# Mutating a nanobody against an HPr domain protein

How does a binder grip a surface where greasy methionine and leucine side chains sit beside polar groups and exposed backbone? It must cover the first without leaving the others short of hydrogen bonds. This is the problem posed by a largely helical site on an HPr domain-containing protein from Collinsella.

Target sequence: MIKFQHLIEAEEGLHARPVADVAYTLNKCSSDVQITFNGKTASGRDLMEMLGLNANKGDLIDVLIVGGNEEETKEALLKVLP

Starting nanobody: DVQLVESGGGLVQAGGSLGLSCAASGTLSNLFGMGWYRQAPGKQREMVATSYIKGIINYADSAKGRFTISRDNAKNTVYLQMNSLKPEDTAVYYCNYIRLDPGLRVTEYWGQGTQVTVSS

In silico complex, binder last:
């Protein structure tokens, strides 16, 4: 498994377009991805769970990648995370 | 294809309140959310509040506890109640309409903006 923190830099934060881009990217990957912020956990493929995190610019999110091609999933995810 | 008209802006004293509204018209389909952004002179446009479907509401840290977003789906209208206003809330406030189409395609539409000025 791969575990890392990501600092949200985008002004819009983890909102509609970034969340959709993440889900789209992960639908093409074999890994399961979970995002955690402030004690809430969301599947990276679930738009509503991801939006429910309410993560904004300046927030640190915890990313957990499990299974499949984990390094490829991380590389792809880092290109679309806000 | 989607038109948004903001109203309710104006000049208000610090500590005061304003209510904004935004009515959507045109080809209204696949609504995913409606929200409010703002842009102060020389700054990037930032999210203030967004009301998504299924009862998900997000606020910027600067808005929490002071601003309340609500939506009337029958009127295709989103509202922003702004209380305890501060001079740093001075900005042009933009409404947006978020569409989610098959294939996870997000399209956002923007209004022309309404000026909010908070004097000290």
């Amino acid at each position: 498994m791969i575990k890392f923190q990501h600092l949200i830099e985008a002004e819009e934060g983890l909102h509609a377009r970034p969340v959709a881009d993440v889900a789209y990217t992960l639908n093409k990957c074999s890994s399961d991805v979970q995002i955690t912020f402030n004690g809430k956990t969301a599947s990276g493929r679930d738009l509503m769970e991801m939006l429910g995190l309410n993560a904004n610019k300046g927030d640190l999110i915890d990313v957990l990648i499990v299974g499949g091609n984990e390094e490829e999933t991380k590389e792809a995810l880092l290109k679309v995370l806000p | 294809d989607v038109q948004l008209v903001e109203s309710g802006g104006g000049l208000v004293q610090a500590g005061g309140s304003l209510g904004l509204s935004c009515a959507a018209s045109g080809t209204l389909s696949n609504l995913f959310g409606m929200g409010w952004y703002r842009q102060a002179p020389g700054k990037q446009r930032e999210m203030v509040a967004t009301s998504y479907i299924k009862g998900i509401i997000n606020y910027a840290d600067s808005a929490k506890g002071r601003f309340t977003i609500s939506r009337d789906n029958a009127k295709n209208t989103v509202y922003l109640q702004m209380n305890s206003l501060k001079p740093e809330d001075t900005a042009v406030y933009y409404c947006n309409y978020i569409r989610l189409d098959p294939g996870l395609r997000v399209t956002e539409y923007w209004g022309q903006g309404t000026q909010v000025t908070v004097s000290s």

The structures and binding effects here come from prediction, so treat them as plausible guesses rather than measurements. Each variant is made from and compared with the template, meaning the best design so far. Numbering is sequential along each chain and follows no antibody scheme.

## Tyr52Leu + Ile56Thr

In the binder's CDR2 loop, Tyr52 hydrogen-bonds to target His15 and the Ala16 backbone, while Ile56 covers target Met48 and Leu51. Does Tyr52Leu + Ile56Thr improve or worsen predicted binding?

It worsens it greatly, and no reliable pose emerges. Lost hydrogen bonds and reduced hydrophobic cover could both contribute.

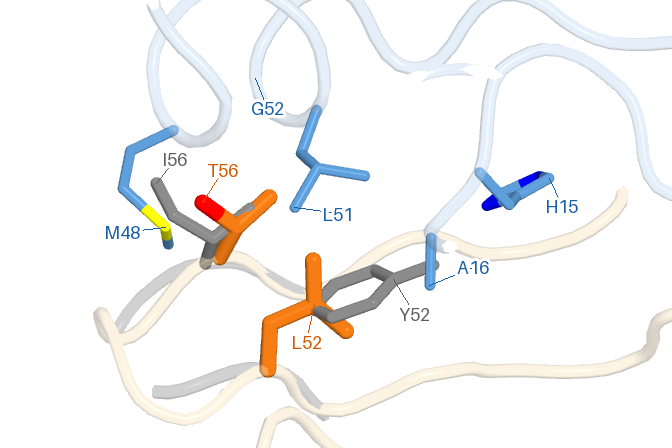
Tyr52Leu + Ile56Thr overlaid on the template pose, with old side chains gray, new ones orange, and target residues, including His15, Ala16 and Met48, blue. Throughout, dashed lines are the polar contacts of just the one model drawn; a bond that most other predictions lack is treated as absent in the text.

## Tyr52Asp + Leu104Phe

Binder Tyr52 also rests on target Leu51, and Leu104 in CDR3 meets target Ala23, Tyr24 and Leu47. Does the Tyr52Asp + Leu104Phe variant lose affinity?

Yes, a large loss is predicted, with no dependable placement. A charge beside nonpolar surface may be costly, or the phenylalanine may crowd its neighbors.

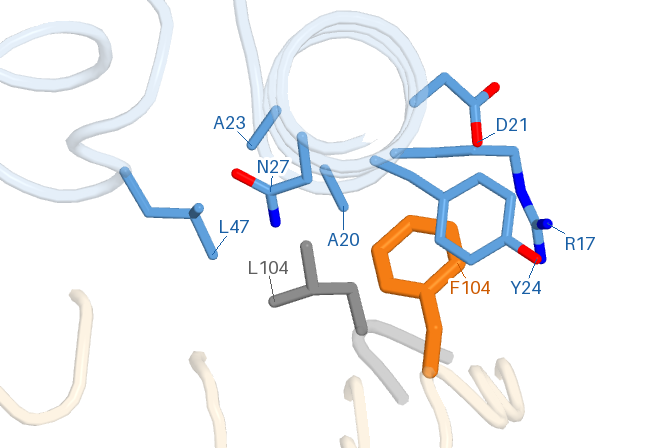
Leu104Phe overlaid on the template pose, near target Ala23, Tyr24 and Leu47.

## Tyr52Ile + Val106Ser

Like Tyr52, binder Val106 in CDR3 contacts target Ala16, and it also lies against Arg17. Would you expect Tyr52Ile + Val106Ser to loosen the binder's hold?

Yes, the modelled hold loosens sharply, and the pose becomes uncertain. Isoleucine has no hydroxyl and serine offers little nonpolar surface, so either could be responsible.

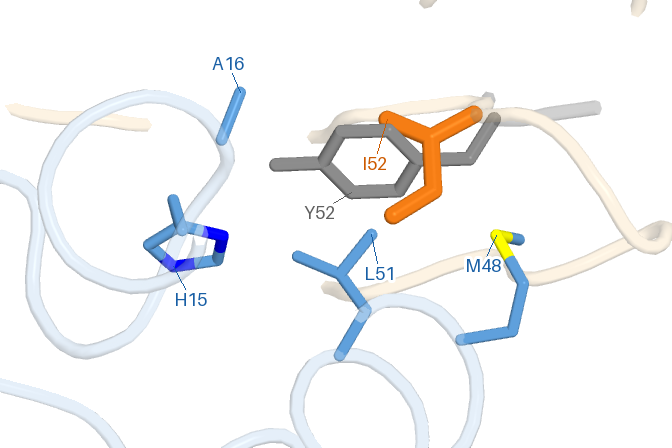
Tyr52Ile overlaid on the template pose, near target His15, Ala16 and Leu51.

## Gly103Asn

Binder Gly103 in CDR3 only grazes target Tyr24. Would you rate Gly103Asn as positive, negative or null for affinity?

Strongly negative, by prediction. The binder sits differently, and its Asn103 finds no consistent partner. Glycine may allow a loop shape that asparagine disfavors.

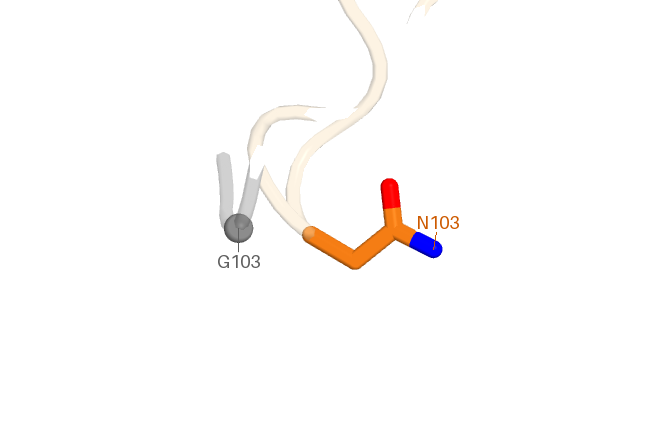
Gly103Asn, with the template overlaid on the new pose and no target residue near enough to draw.

## Leu100Arg

Binder Leu100 in CDR3 leans on target Leu47. What does Leu100Arg do to affinity?

Nothing meaningful: computed affinity holds steady, and the template keeps leucine. Arg100 still meets target Leu47, probably through its hydrocarbon stem. The framework gains contacts with target Glu11 and Glu12, including a salt bridge, perhaps offsetting the contacts that binder Leu104 and Val106 lose with target Leu47 and Ala16.

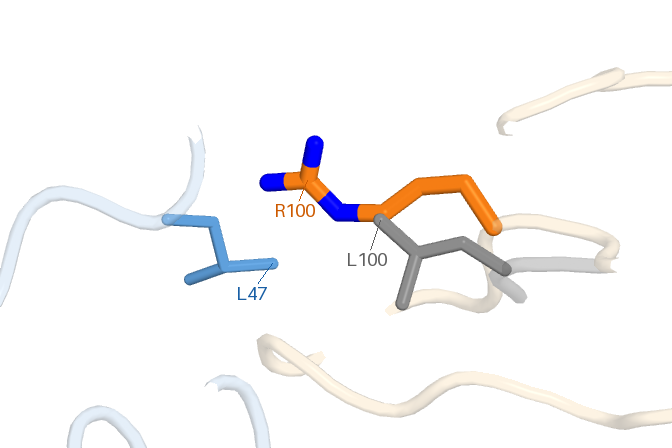
Leu100Arg beside target Leu47.

## Tyr52Met

Binder Tyr52 combines two hydrogen bonds with contact to target Leu51. Can you tell whether Tyr52Met improves or worsens binding?

Predicted binding is far worse, with no trustworthy pose. This single mutation isolates position 52 and suggests that a flexible hydrophobic chain cannot replace the ring and hydroxyl.

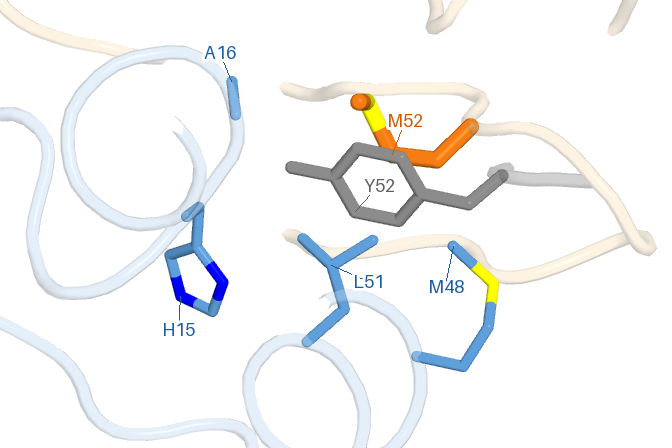
Tyr52Met near target His15, Ala16, Met48 and Leu51.

## Tyr52Lys + Leu100Gln

Binder Tyr52 reaches target His15, Ala16 and Leu51, while Leu100 touches target Leu47. Does Tyr52Lys + Leu100Gln cost affinity?

Yes, computed affinity drops steeply, and the binder cannot be placed reliably. Since position 100 tolerates arginine, lysine at 52 is the likelier cause, though the pair cannot prove it.

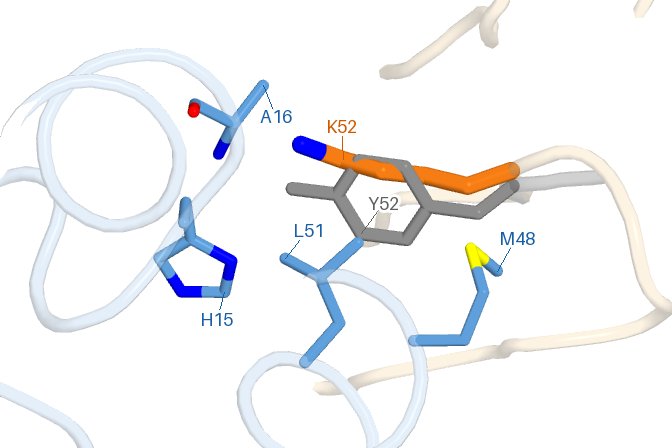
Tyr52Lys overlaid on the template pose, near target His15, Ala16 and Leu51.

## Asn58Tyr

Binder Asn58 in CDR2 hydrogen-bonds to the target's Leu51 backbone and rests against its Asn54. Would you expect Asn58Tyr to loosen the hold?

Yes, the predicted hold is much looser, and no convincing pose remains. Tyrosine is probably too long to make the same backbone bond.

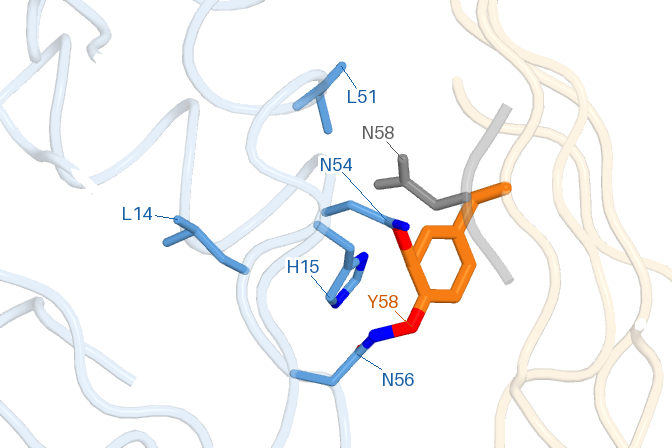
Asn58Tyr near target Leu51, Asn54 and Asn56.

## Tyr52Leu + Leu104Tyr

Binder Tyr52 bonds to target His15 and Ala16, and Leu104 lies against target Ala23, Tyr24 and Leu47. Is Tyr52Leu + Leu104Tyr positive, negative or null for affinity?

The prediction is heavily negative, with the pose unresolved. Losing Tyr52 may be enough, so we learn little about position 104.

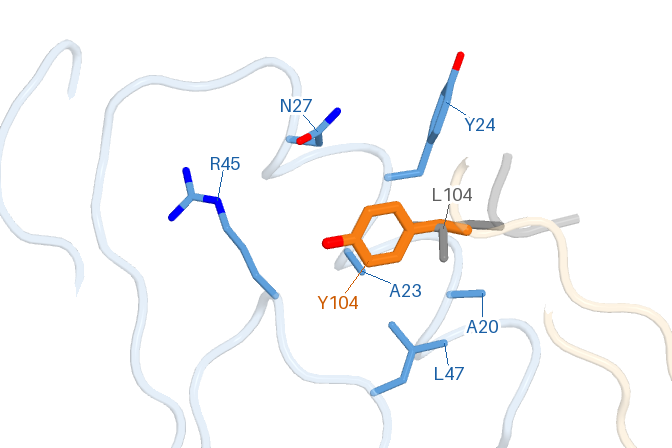
Leu104Tyr near target Ala23, Tyr24 and Leu47.

## Phe32Leu + Ile53Val

Binder Phe32 in CDR1 spans target Ala16, Leu47, Met48 and Leu51, while Ile53 in CDR2 touches that same Met48. What does Phe32Leu + Ile53Val do to affinity?

It raises predicted affinity, and this variant becomes the template. Both smaller residues keep their partners, except for target Ala16. Elsewhere, binder Tyr37 gains target Glu12, and binder Leu104 leaves target Leu47. Less bulk may let the surfaces settle together, but neither mutation can take the credit alone.

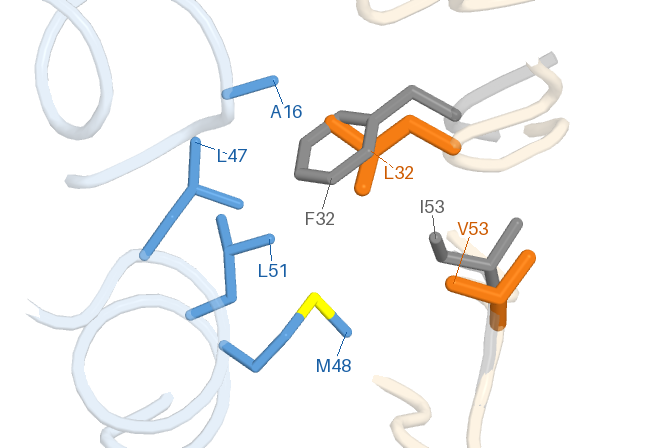
Phe32Leu + Ile53Val near target Ala16, Leu47, Met48 and Leu51.

## Lys54Asn + Asn58Asp

In CDR2, binder Lys54 lies on target Met48, and Asn58 bonds to the target's Leu51 backbone. Does Lys54Asn + Asn58Asp improve or worsen binding?

It worsens modelled binding severely. Contact with target Met48 survives, but the bond to Leu51 disappears. Aspartate cannot donate a hydrogen bond to a backbone carbonyl, a plausible cause, although the pair also makes the loop more negative.

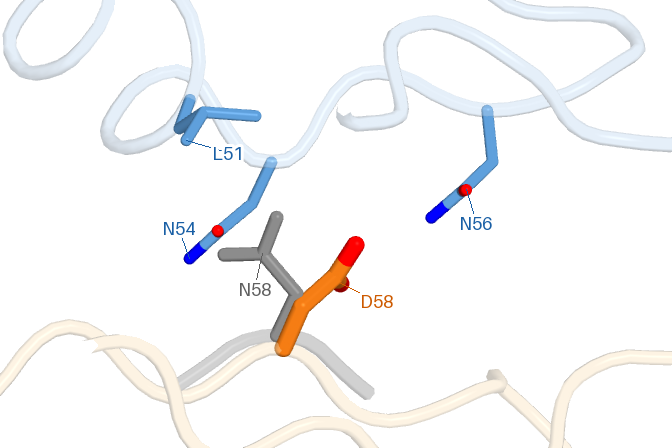
Asn58Asp near target Leu51, Asn54 and Asn56.

## Asn58His

The template's Asn58 still contacts target Asn54 and the Leu51 backbone. Does the Asn58His variant lose affinity?

No, it is predicted to gain affinity, and it becomes the template. His58 keeps both interactions and adds packing against target Leu51, though a few contacts lapse, including binder Leu32 with target Met48. Histidine seems to offer a donor at the proper reach, which aspartate and tyrosine may not, along with a compact ring.

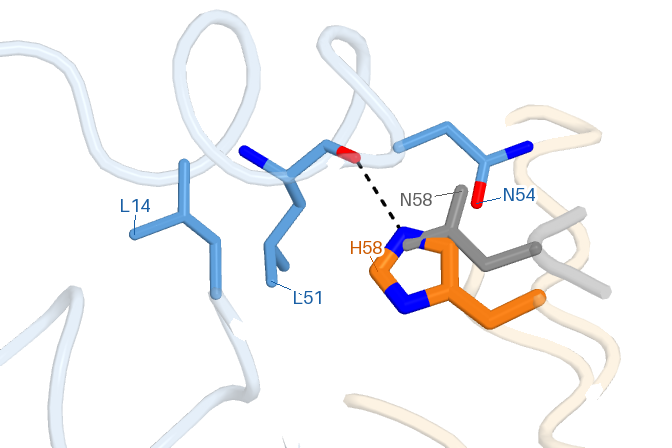
Asn58His near target Leu14, Leu51 and Asn54.

## Leu32Val

Binder Leu32 now sits against target Leu47 and Leu51. Would you expect Leu32Val to loosen the hold?

Yes, the computed hold weakens greatly. Val32 merely brushes those leucines, and CDR3 loses contacts with target Leu47 and Ala16. Valine appears too short for a patch that leucine and phenylalanine both reach.

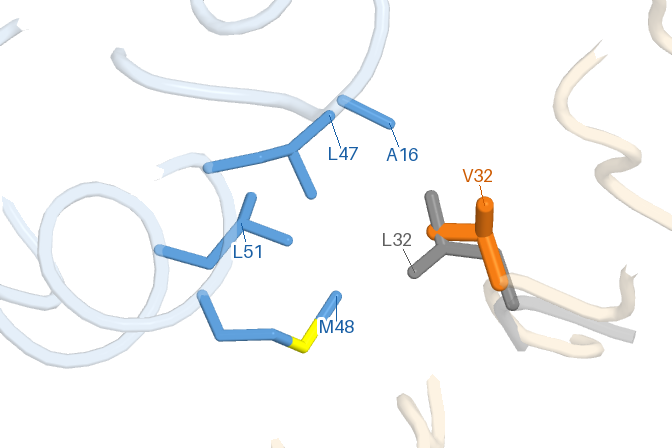
Leu32Val near target Ala16, Leu47 and Leu51.

## Ile98Tyr + Val106Gln

In CDR3, binder Ile98 now just skims target Ala16, while Val106 covers target Ala16 and Arg17 and bonds to the latter through its own backbone. How would you rate Ile98Tyr + Val106Gln: positive, negative or null?

Very negative for predicted affinity, with no credible pose. Two larger side chains may overfill the space around target Ala16.

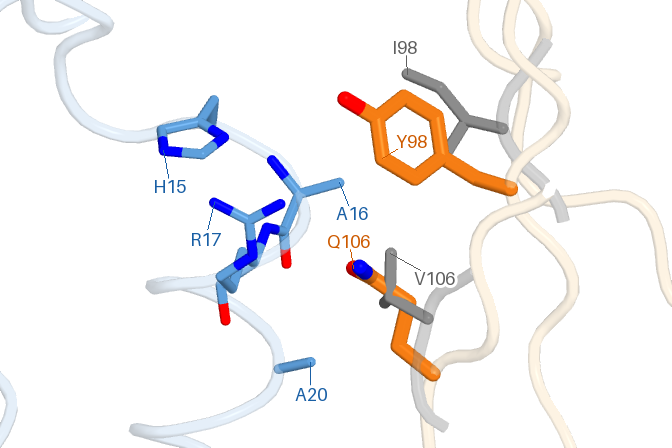
Ile98Tyr + Val106Gln near target His15, Ala16, Arg17 and Ala20.

## Tyr52Phe + Ile56Leu

In this template, Tyr52 bonds to the target's Ala16 backbone, and Ile56 covers target Leu51 and Gly52. What does Tyr52Phe + Ile56Leu do to affinity?

It lowers expected affinity drastically and leaves the pose in doubt. The missing hydroxyl would fit every other Tyr52 replacement, but the altered branching at position 56 may also matter.

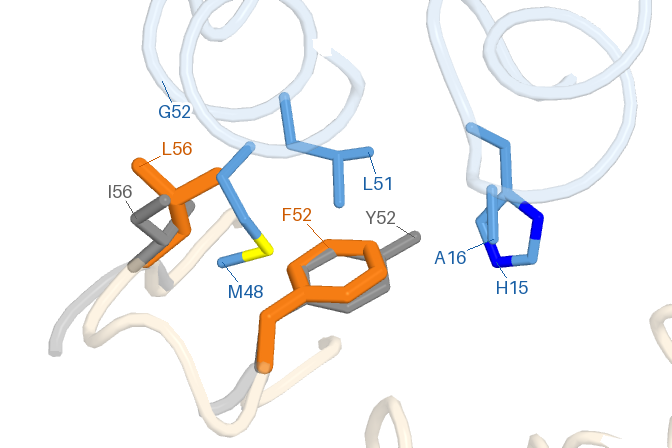
Tyr52Phe + Ile56Leu overlaid on the template pose, near target Ala16, Leu51 and Gly52.

## Ile57Pro

Binder Ile57 in CDR2 makes only glancing contact with target Asn54. Does Ile57Pro improve or worsen binding?

Predicted binding is much worse, without a settled pose. So faint a contact hardly explains this. Proline restricts the backbone and removes its amide hydrogen, which may distort the strand carrying binder Ile56 and His58.

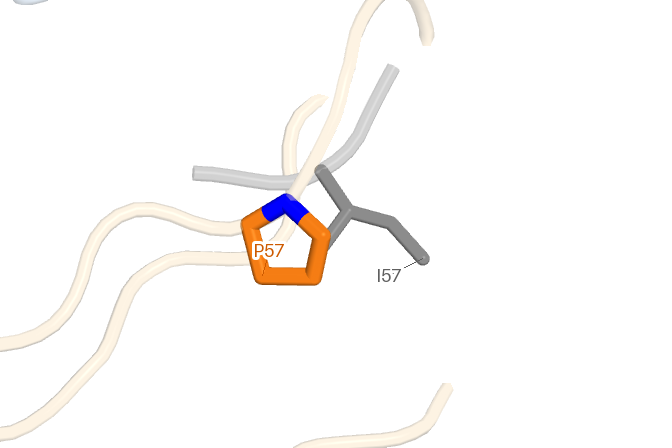
Ile57Pro, with no target residue near enough to draw.

## Phe32Leu + Ile53Val + Asn58His

The best design overall carries these three mutations and is predicted to bind better than the starting nanobody, with moderate confidence in its modelled interface.

Final sequence: DVQLVESGGGLVQAGGSLGLSCAASGTLSNLLGMGWYRQAPGKQREMVATSYVKGIIHYADSAKGRFTISRDNAKNTVYLQMNSLKPEDTAVYYCNYIRLDPGLRVTEYWGQGTQVTVSS

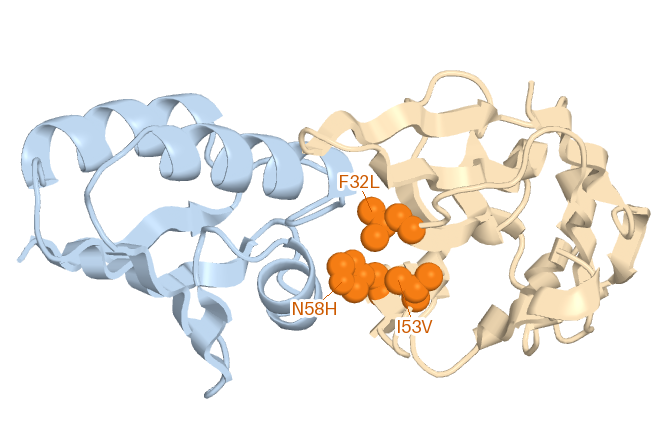
The final complex, with the target pale blue, the binder pale orange, and Phe32Leu + Ile53Val + Asn58His as orange spheres.

The predictions favor a binder that covers target Leu47, Met48 and Leu51 with medium-sized aliphatic side chains: leucine at 32, valine at 53 and isoleucine at 56. Position 100 accepts leucine or arginine. Binder Leu104 and Val106 extend the cover to target Ala23, Tyr24, Ala16 and Arg17, though neither is tested alone.

They also favor two hydrogen bonds to the target's backbone, from tyrosine at 52 to Ala16 and from a compact donor at 58, preferably histidine, to Leu51. They argue against replacing binder Tyr52, shortening position 32 to valine, or putting tyrosine and probably aspartate at 58. Proline at 57 and asparagine at 103 are also disfavored, which suggests that the binder's backbone shape matters even where it scarcely meets the target.